The binder covers a surface of the Streptococcus DJ-1/PfpI domain-containing protein made of a helical stretch near the start of the chain, neighbouring strands, and a loop near the chain's end. It is an 87-residue minibinder that meets this surface with its first strand and first helix.

Target sequence: MKKVLCIIYPNFSLYEITTLTSTLALSFDITIDYVASENSIVVSEDGLSCQPTKTLNQIRIEDYSCVILPGMVNIGPALQDEKLISFLRSLNEQDILIAAISSSGKFQSKSCPAR

Starting binder: DDDVLDLEVDFTGASADDPIFLALLQGLSRQLKALVDDDADVDVVRVTIRVQSEEQKELVKSVLEQQGADVEDLDDTSVRVTVRRAN

Predicted structure:
Amino acid sequence: MKKVLCIIYPNFSLYEITTLTSTLALSFDITIDYVASENSIVVSEDGLSCQPTKTLNQIRIEDYSCVILPGMVNIGPALQDEKLISFLRSLNEQDILIAAISSSGKFQSKSCPAR
Amino acid sequence: DDDVLDLEVDFTGASADDPIFLALLQGLSRQLKALVDDDADVDVVRVTIRVQSEEQKELVKSVLEQQGADVEDLDDTSVRVTVRRAN
Repeated sequence: MKKVLCIIYPNFSLYEITTLTSTLALSFDITIDYVASENSIVVSEDGLSCQPTKTLNQIRIEDYSCVILPGMVNIGPALQDEKLISFLRSLNEQDILIAAISSSGKFQSKSCPAR
Repeated sequence: DDDVLDLEVDFTGASADDPIFLALLQGLSRQLKALVDDDADVDVVRVTIRVQSEEQKELVKSVLEQQGADVEDLDDTSVRVTVRRAN
């Protein structure tokens, strides 16, 4: 069975995906790679330090059946990551399942980017 | 509305025959329930799920309705799933 790709980025919402990822890993024995744009510690919105298992440059998309995109309180920094955005655009040209979890406007209005 | 958490999930990248699809539905079902059960400020989680076929839609409906979600059709390629806090 192919693996699952979980993209992580600064302040990603771990809470919104952990039950999904634990079900995939523990109930279905699916390998999950946690992938970031750079090889550095990513801190979740609730403060957990996450070492990515690979970077975007180190993966082959054909090794994966699904991509999980966690939500976040403030999406602005992720939208500024050109490597990540370029990767996400390339996914639209692939026959791959994307589980994108996005927060409602309620969360966005409460977490409006610092200006 | 302060009580509703809105989410979106897009399954259009895979066929209904892909074994990952069932795993994702089971995981999503558990995740949605956890969001309502564990966050006292969230009474309702509402998810728009995009699918590529009637076969995927019917599988989504059968799995999620069995878990107690309210599933309504939005169009031929999407459904809205609502999970409420149990009283």

All structures and outcomes here are computed predictions about the interface, not measurements. Each variant makes one or two swaps in the incumbent, the best binder so far.

## Variant 1: F11I/A23L

Problem: Binder F11 rests on target L97, and binder A23 on target F28. A colleague expects F11I/A23L to bind more poorly. Do the predictions agree?

Solution: Yes, by a wide margin. No reliable pose emerges, so contacts cannot explain the loss, and neither swap can be singled out.

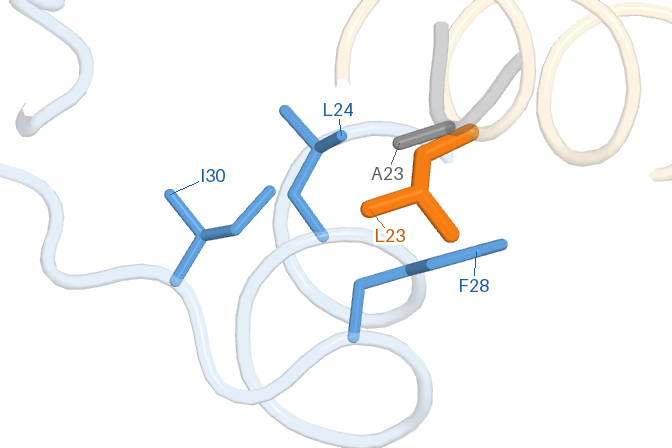
A23L laid onto the incumbent's pose, with the old side chain gray, the new one orange, and target L24, F28 and I30 blue. In every panel, a dashed line is a polar contact in that particular model; the description keeps to bonds found in a majority of the models.

## Variant 2: L7H/A23L

Problem: Binder L7, on the strand, lies against target I101, while binder A23 meets target F28. Does L7H/A23L tighten or loosen predicted binding?

Solution: It loosens it greatly, leaving no dependable pose. Polar histidine may suit I101 poorly, but A23L, shared with the previous variant, is also suspect.

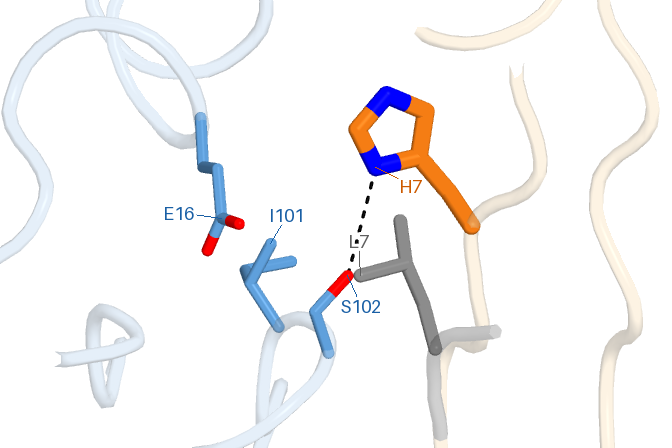
L7H beside target E16, I101 and S102.

## Variant 3: D38E

Problem: Binder D38, on the helix, grazes target Y15. My budget covers only variants predicted to improve binding. Does D38E qualify?

Solution: It doesn't; predicted binding is flat. Glutamate keeps the charge and finds no lasting contact, suggesting a peripheral position.

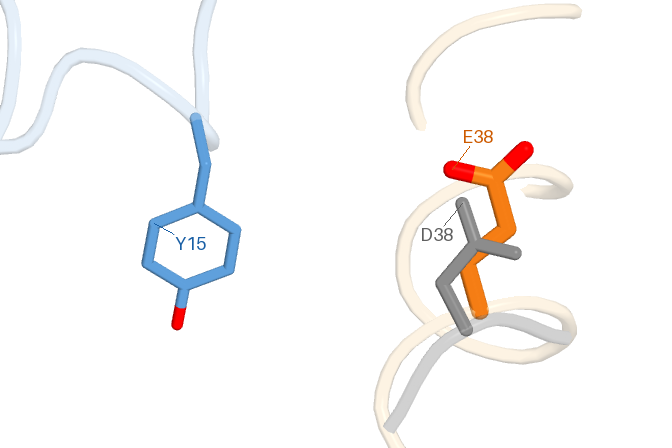
D38E near target Y15.

## Variant 4: D6F/Q31N

Problem: Binder D6 skims target S102 to S104. Binder Q31 hydrogen-bonds to the backbone of target Y15, T18, T19 and L20. Is the modelled effect of D6F/Q31N on affinity positive, negative or null?

Solution: Strongly negative, with no trustworthy pose. Asparagine may be too short to reach glutamine's partners, though the new phenylalanine could also contribute.

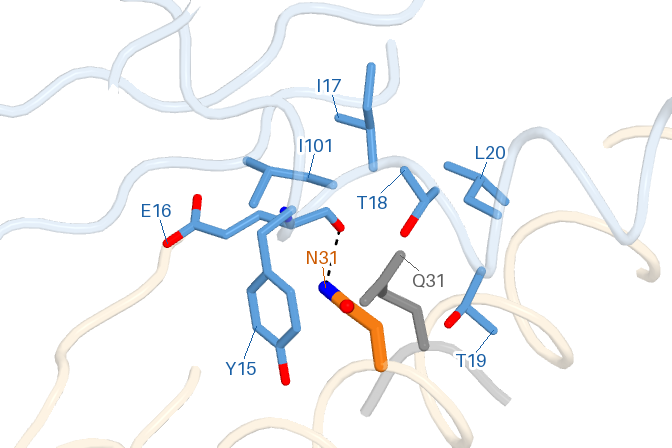
Q31N with target Y15 to L20 and I101.

## Variant 5: F11Y/G27I

Problem: Binder F11 contacts target L97, and binder G27 just brushes target L20 and T23. Does F11Y/G27I retain less predicted affinity than the incumbent?

Solution: Yes, far less, and the binder cannot be placed with confidence. Isoleucine may crowd the target helix, or tyrosine may bring a hydroxyl into a nonpolar spot.

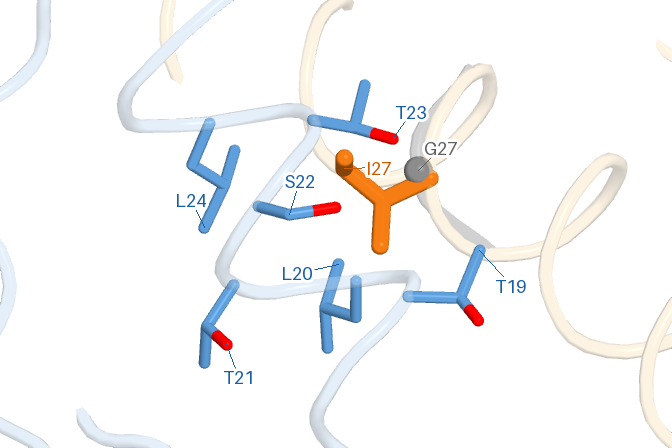
G27I laid onto the incumbent's pose, against target T19 to L24.

## Variant 6: A23M

Problem: Binder A23 sits against target F28. Is A23M expected to bind more poorly, as my colleague thinks?

Solution: Yes, much more poorly, with no convincing pose predicted. This lone swap suggests there is room only for a small side chain, which also fits both A23L results.

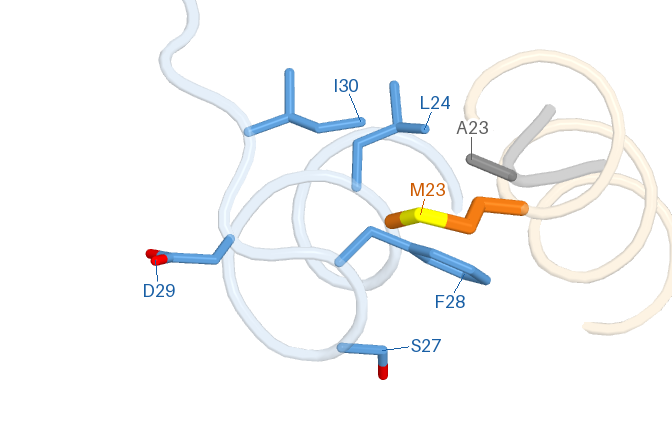
A23M laid onto the incumbent's pose, near target L24, S27, F28 and I30.

## Variant 7: D10T

Problem: Binder D10, on the strand, makes only glancing contact with target L97 and I98. With D10T, is predicted binding tightened or loosened?

Solution: Greatly tightened, and this becomes the incumbent. Binder T10 and E8 form backbone hydrogen bonds with target A100 and S102, respectively. Binder V9 meets target I101, binder L7 moves from there to target S103, and binder P19 leaves target M1. Threonine favors strand geometry and removes a charge near hydrophobic residues, which probably helps the strands pair.

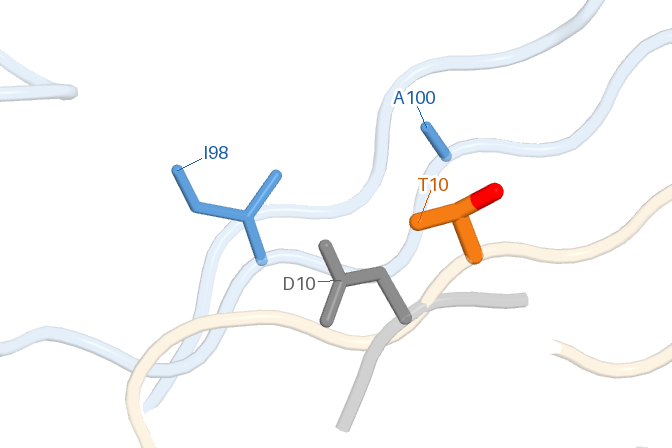
D10T beside target I98 and A100.

## Variant 8: D6N/L24V

Problem: Binder D6 grazes target S103 and S104. Binder L24 nestles among the target's L24, C66, I68 and L97. If I can fund only predicted gains, does D6N/L24V qualify?

Solution: It qualifies; predicted binding rises, and both swaps are carried forward. Binder N6 bonds backbone to backbone with target S104, while the smaller V24 keeps target L24 and L97. Longer strand pairing may explain the gain, but neither swap is tested alone.

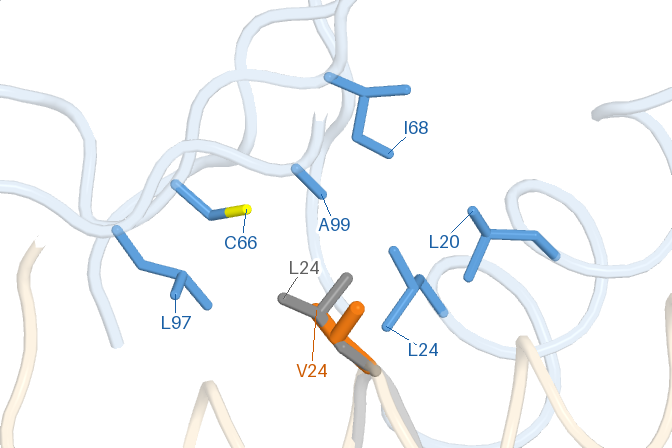
Binder L24V among target L24, C66, I68 and L97.

## Variant 9: D1E/R30K

Problem: Binder D1 brushes target S109 and K110. Binder R30 lies on target T23 and hydrogen-bonds to S27. Is the computed effect of D1E/R30K on affinity positive, negative or null?

Solution: Roughly null, so the incumbent stays. Binder E1 grazes target K110, and binder K30 keeps T23 but loses the S27 bond. That bond may be dispensable, or offset as binder P19 and A23 reach target M1.

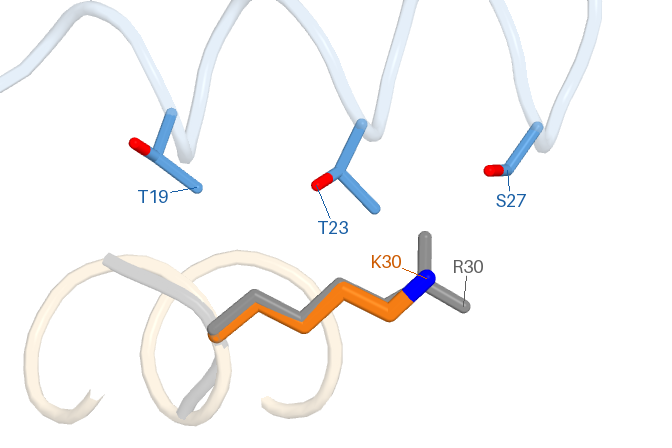
R30K near target T19, T23 and S27.

## Variant 10: E8M/Q31R

Problem: Binder E8 pairs its backbone with target S102, and binder Q31 fits against target Y15 to L20. Does E8M/Q31R retain less modelled affinity?

Solution: Yes, much less. Binder M8 keeps the pairing, but R31 trades glutamine's hydrogen bonds for bonding to the target E16 backbone, and binder A34 loses target T19. Arginine's bulk is the likelier cause, though it is not isolated.

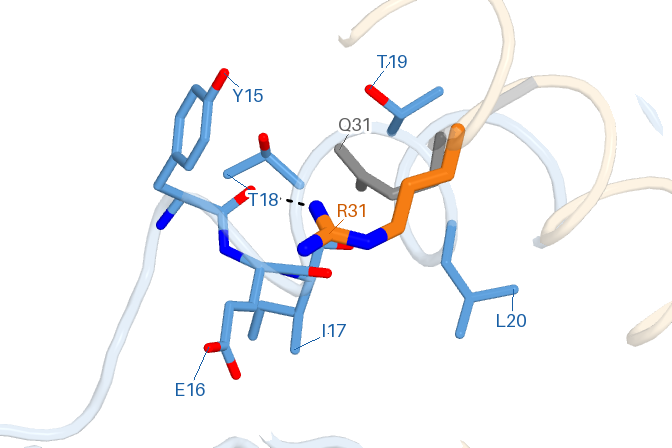
Q31R against target Y15 to L20.

## Variant 11: F11L/G27L

Problem: Binder F11 now touches target L97 and A99, while binder G27 skims target T19, L20 and T23. My colleague expects weaker binding from F11L/G27L. Is that the prediction?

Solution: Yes, far weaker, without a reliable pose. As with G27I, a large side chain may hold the helices apart, but both variants also alter F11.

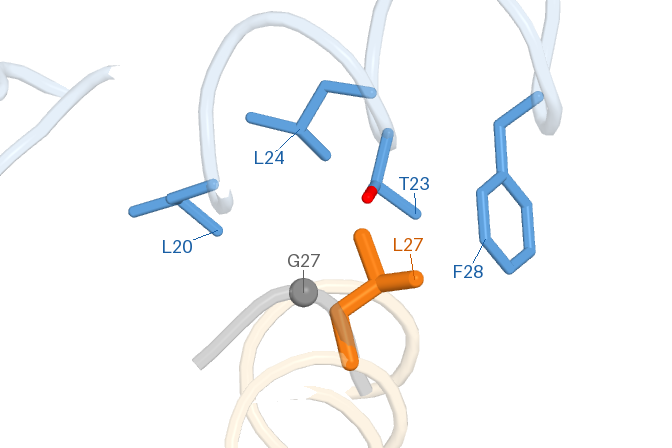
G27L near target L20, T23, L24 and F28.

## Variant 12: L5F/E8K

Problem: Binder L5 leans on target K106, and binder E8 pairs with target S102. Does L5F/E8K tighten or loosen modelled binding?

Solution: Seemingly neither, and the incumbent stands. Binder F5 finds target Y15 and S103 instead. Binder K8 keeps the S102 bond despite the reversed charge, presumably because that bond uses only backbone atoms.

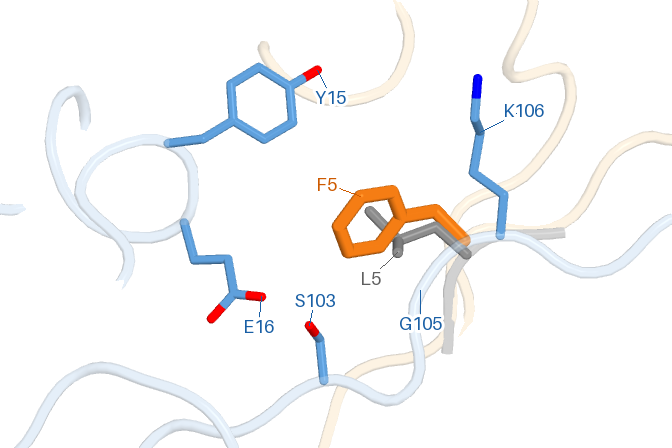
L5F among target Y15, S103 and K106.

## Variant 13: I20K/L35F

Problem: On the binder helix, I20 contacts target S65 and C66, and L35 contacts target Y15. Does I20K/L35F earn a place in a budget reserved for improvements?

Solution: It doesn't; predicted binding falls sharply. Binder K20 hydrogen-bonds to target S65 and the K2 backbone, and touches target V4 and I30. Binder F35 adds target E16, and binder Q31 gains a bond to target T19. The added contacts don't explain the loss; burying lysine's charge or fitting phenylalanine may be costly.

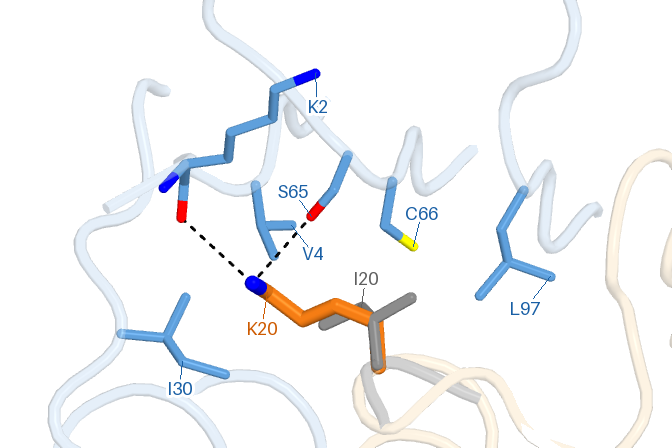
I20K among target K2, V4, I30 and S65.

## Variant 14: I20L

Problem: Binder I20 sits on target S65 and C66. Is the predicted effect of I20L on affinity positive, negative or null?

Solution: Negative. The leucine keeps both partners and adds target M1, but binder A14 loses target L97. The two side chains are similarly hydrophobic, so shape seems to matter here.

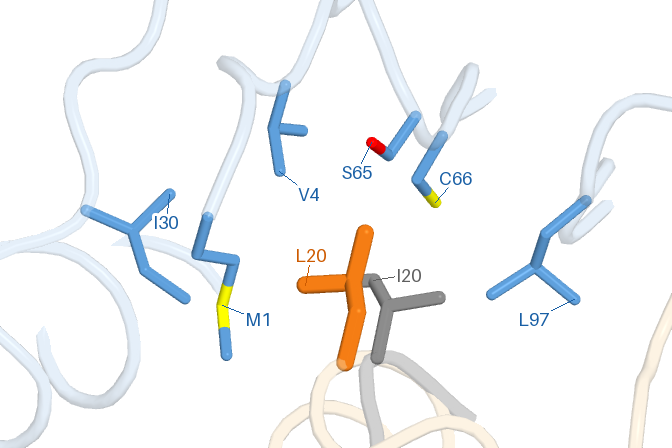
I20L beside target M1, S65, C66 and L97.

## Variant 15: E8D/F11K

Problem: Binder E8 pairs with target S102, and binder F11 covers target L97 and A99. Does E8D/F11K retain less computed affinity?

Solution: Yes, far less. The pose shifts: binder D8 has no stable contact, K11 only grazes target I96, and binder N6, L7 and V9 lose their strand contacts. New helix contacts with target E16, L20 and C66 do not compensate. Aspartate is a poor strand former and lysine a poor match for a nonpolar patch, so either could undo the pairing.

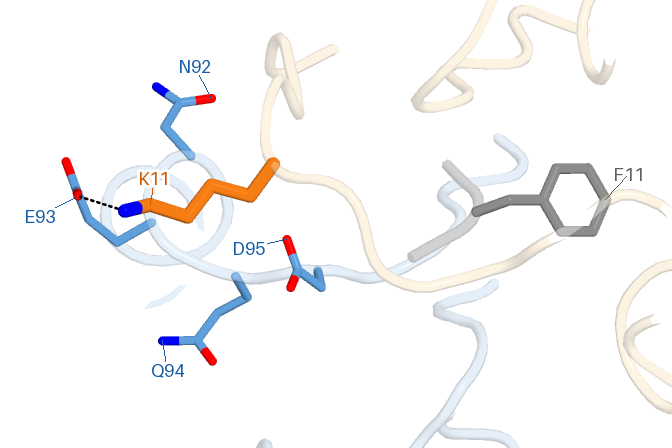
F11K, with the old binder laid onto the new pose, near target N92 to D95.

## Variant 16: D2E/Q26E

Problem: Binder D2 hydrogen-bonds through its backbone to target S109, and binder Q26 rests on target F28. Is my colleague right to expect poorer binding from D2E/Q26E?

Solution: No, predicted binding is comparable, and the incumbent remains. Binder E26 keeps F28 while E2 lets go of the target, suggesting that the binder's tip contributes little.

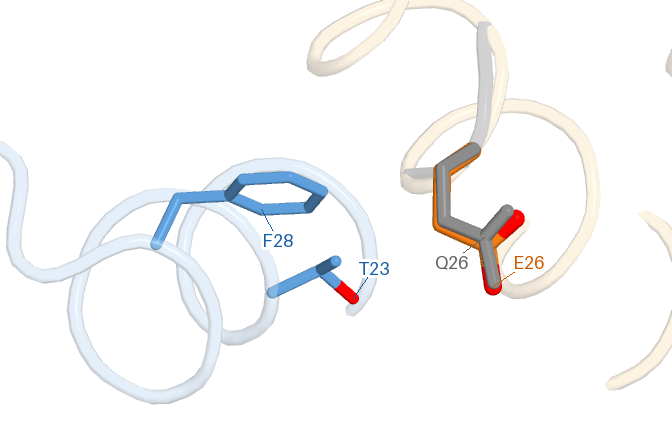
Q26E beside target T23 and F28.

## Variant 17: Q31A

Problem: Besides bonding to the target backbone, binder Q31 presses against target E16, I17, T19 and L20. With Q31A, is predicted binding tightened or loosened?

Solution: Loosened, by the look of it. Alanine touches only T19, the hydrogen bonds vanish, and binder A34 loses target T19. Glutamine's reach and amide appear to matter together, consistent with the asparagine and arginine variants.

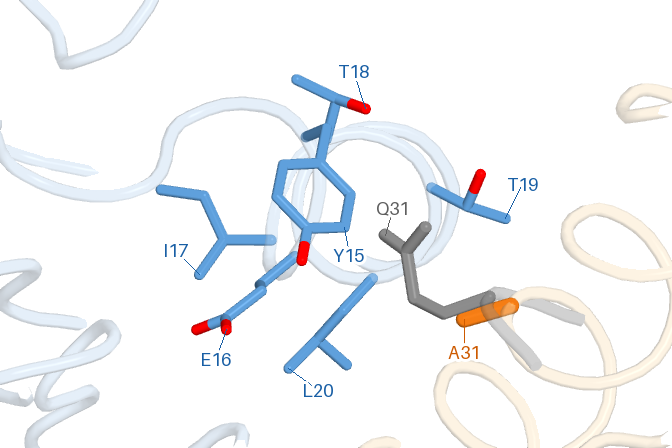
Q31A against target Y15 to L20.

## Variant 18: L7M/D39Q

Problem: Binder L7 touches target E16 and S103, and binder D39, in a loop, forms a salt bridge with target K106. I can afford only improvements. Does L7M/D39Q qualify?

Solution: It does; predicted binding goes up, making this the incumbent. Binder M7 keeps the same partners, Q39 exchanges the salt bridge for contact with target F107, and binder A14 leaves target L97. Flexible methionine may fit better, or neutral glutamine may suit the aromatic ring; the credit cannot be divided.

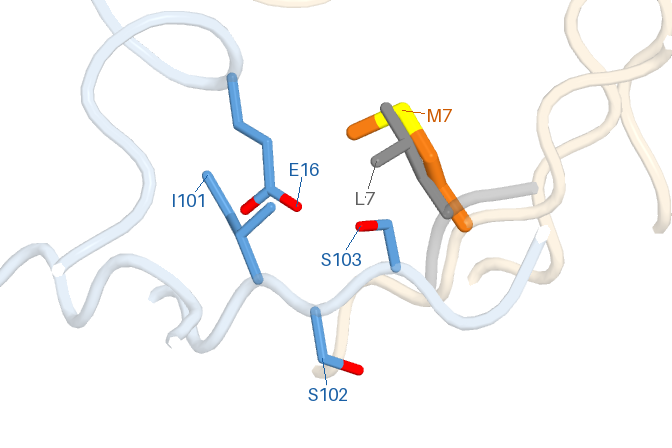
L7M near target E16 and I101 to S103.

## Variant 19: Q39M/E54K

Problem: Binder Q39 lies against target F107, while E54, on the binder's second helix, has no lasting target contact. Does Q39M/E54K retain less predicted affinity?

Solution: No, about the same, and it is not adopted. Binder M39 keeps F107, K54 stays clear, and binder Q31 loses its packing against target L20. Either neutral side chain seems to serve at position 39.

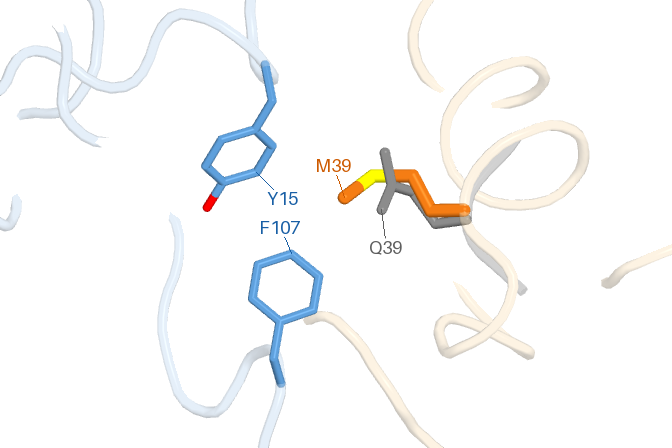
Q39M near target Y15 and F107.

## What this target wants

The best design is variant 18, which carries D6N/L7M/D10T/L24V/D39Q. It is predicted to bind far better than the start, with a confidently modelled interface.

Final binder: DDDVLNMEVTFTGASADDPIFLAVLQGLSRQLKALVDDQADVDVVRVTIRVQSEEQKELVKSVLEQQGADVEDLDDTSVRVTVRRAN

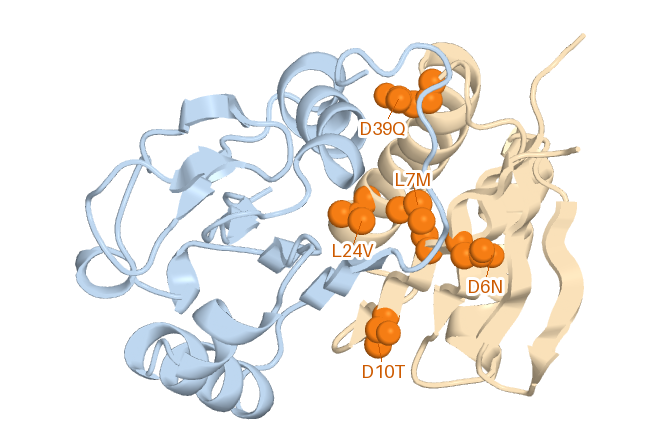
The final complex, with the target pale blue, the binder pale orange, and side chains that differ from the start as orange spheres.

The predictions favor a binder strand that pairs with the target's backbone, joining binder positions 6, 8, 10 and 12 to the target stretch from G105 back to I98. Threonine at 10 is the clearest gain. Along this strand they favor nonpolar side chains at 7 and 9, and keeping phenylalanine at 11 over target L97 and A99, although F11 is never changed alone.

On the binder helix, they favor glutamine at 31 for bonding to the target backbone within Y15 to L20, a small alanine at 23 against target F28, and isoleucine at 20 beside target S65 and C66. Binder N6 with V24, and M7 with Q39, are supported only as pairs.

The predictions argue against bulk at binder position 23 and against replacing Q31 or I20. With less certainty, because the swaps come paired, they also disfavor bulk at 27, charge at 11 and aspartate at 8. The swaps tried at binder positions 1, 2, 5, 26, 30, 38 and 54 appear to offer little.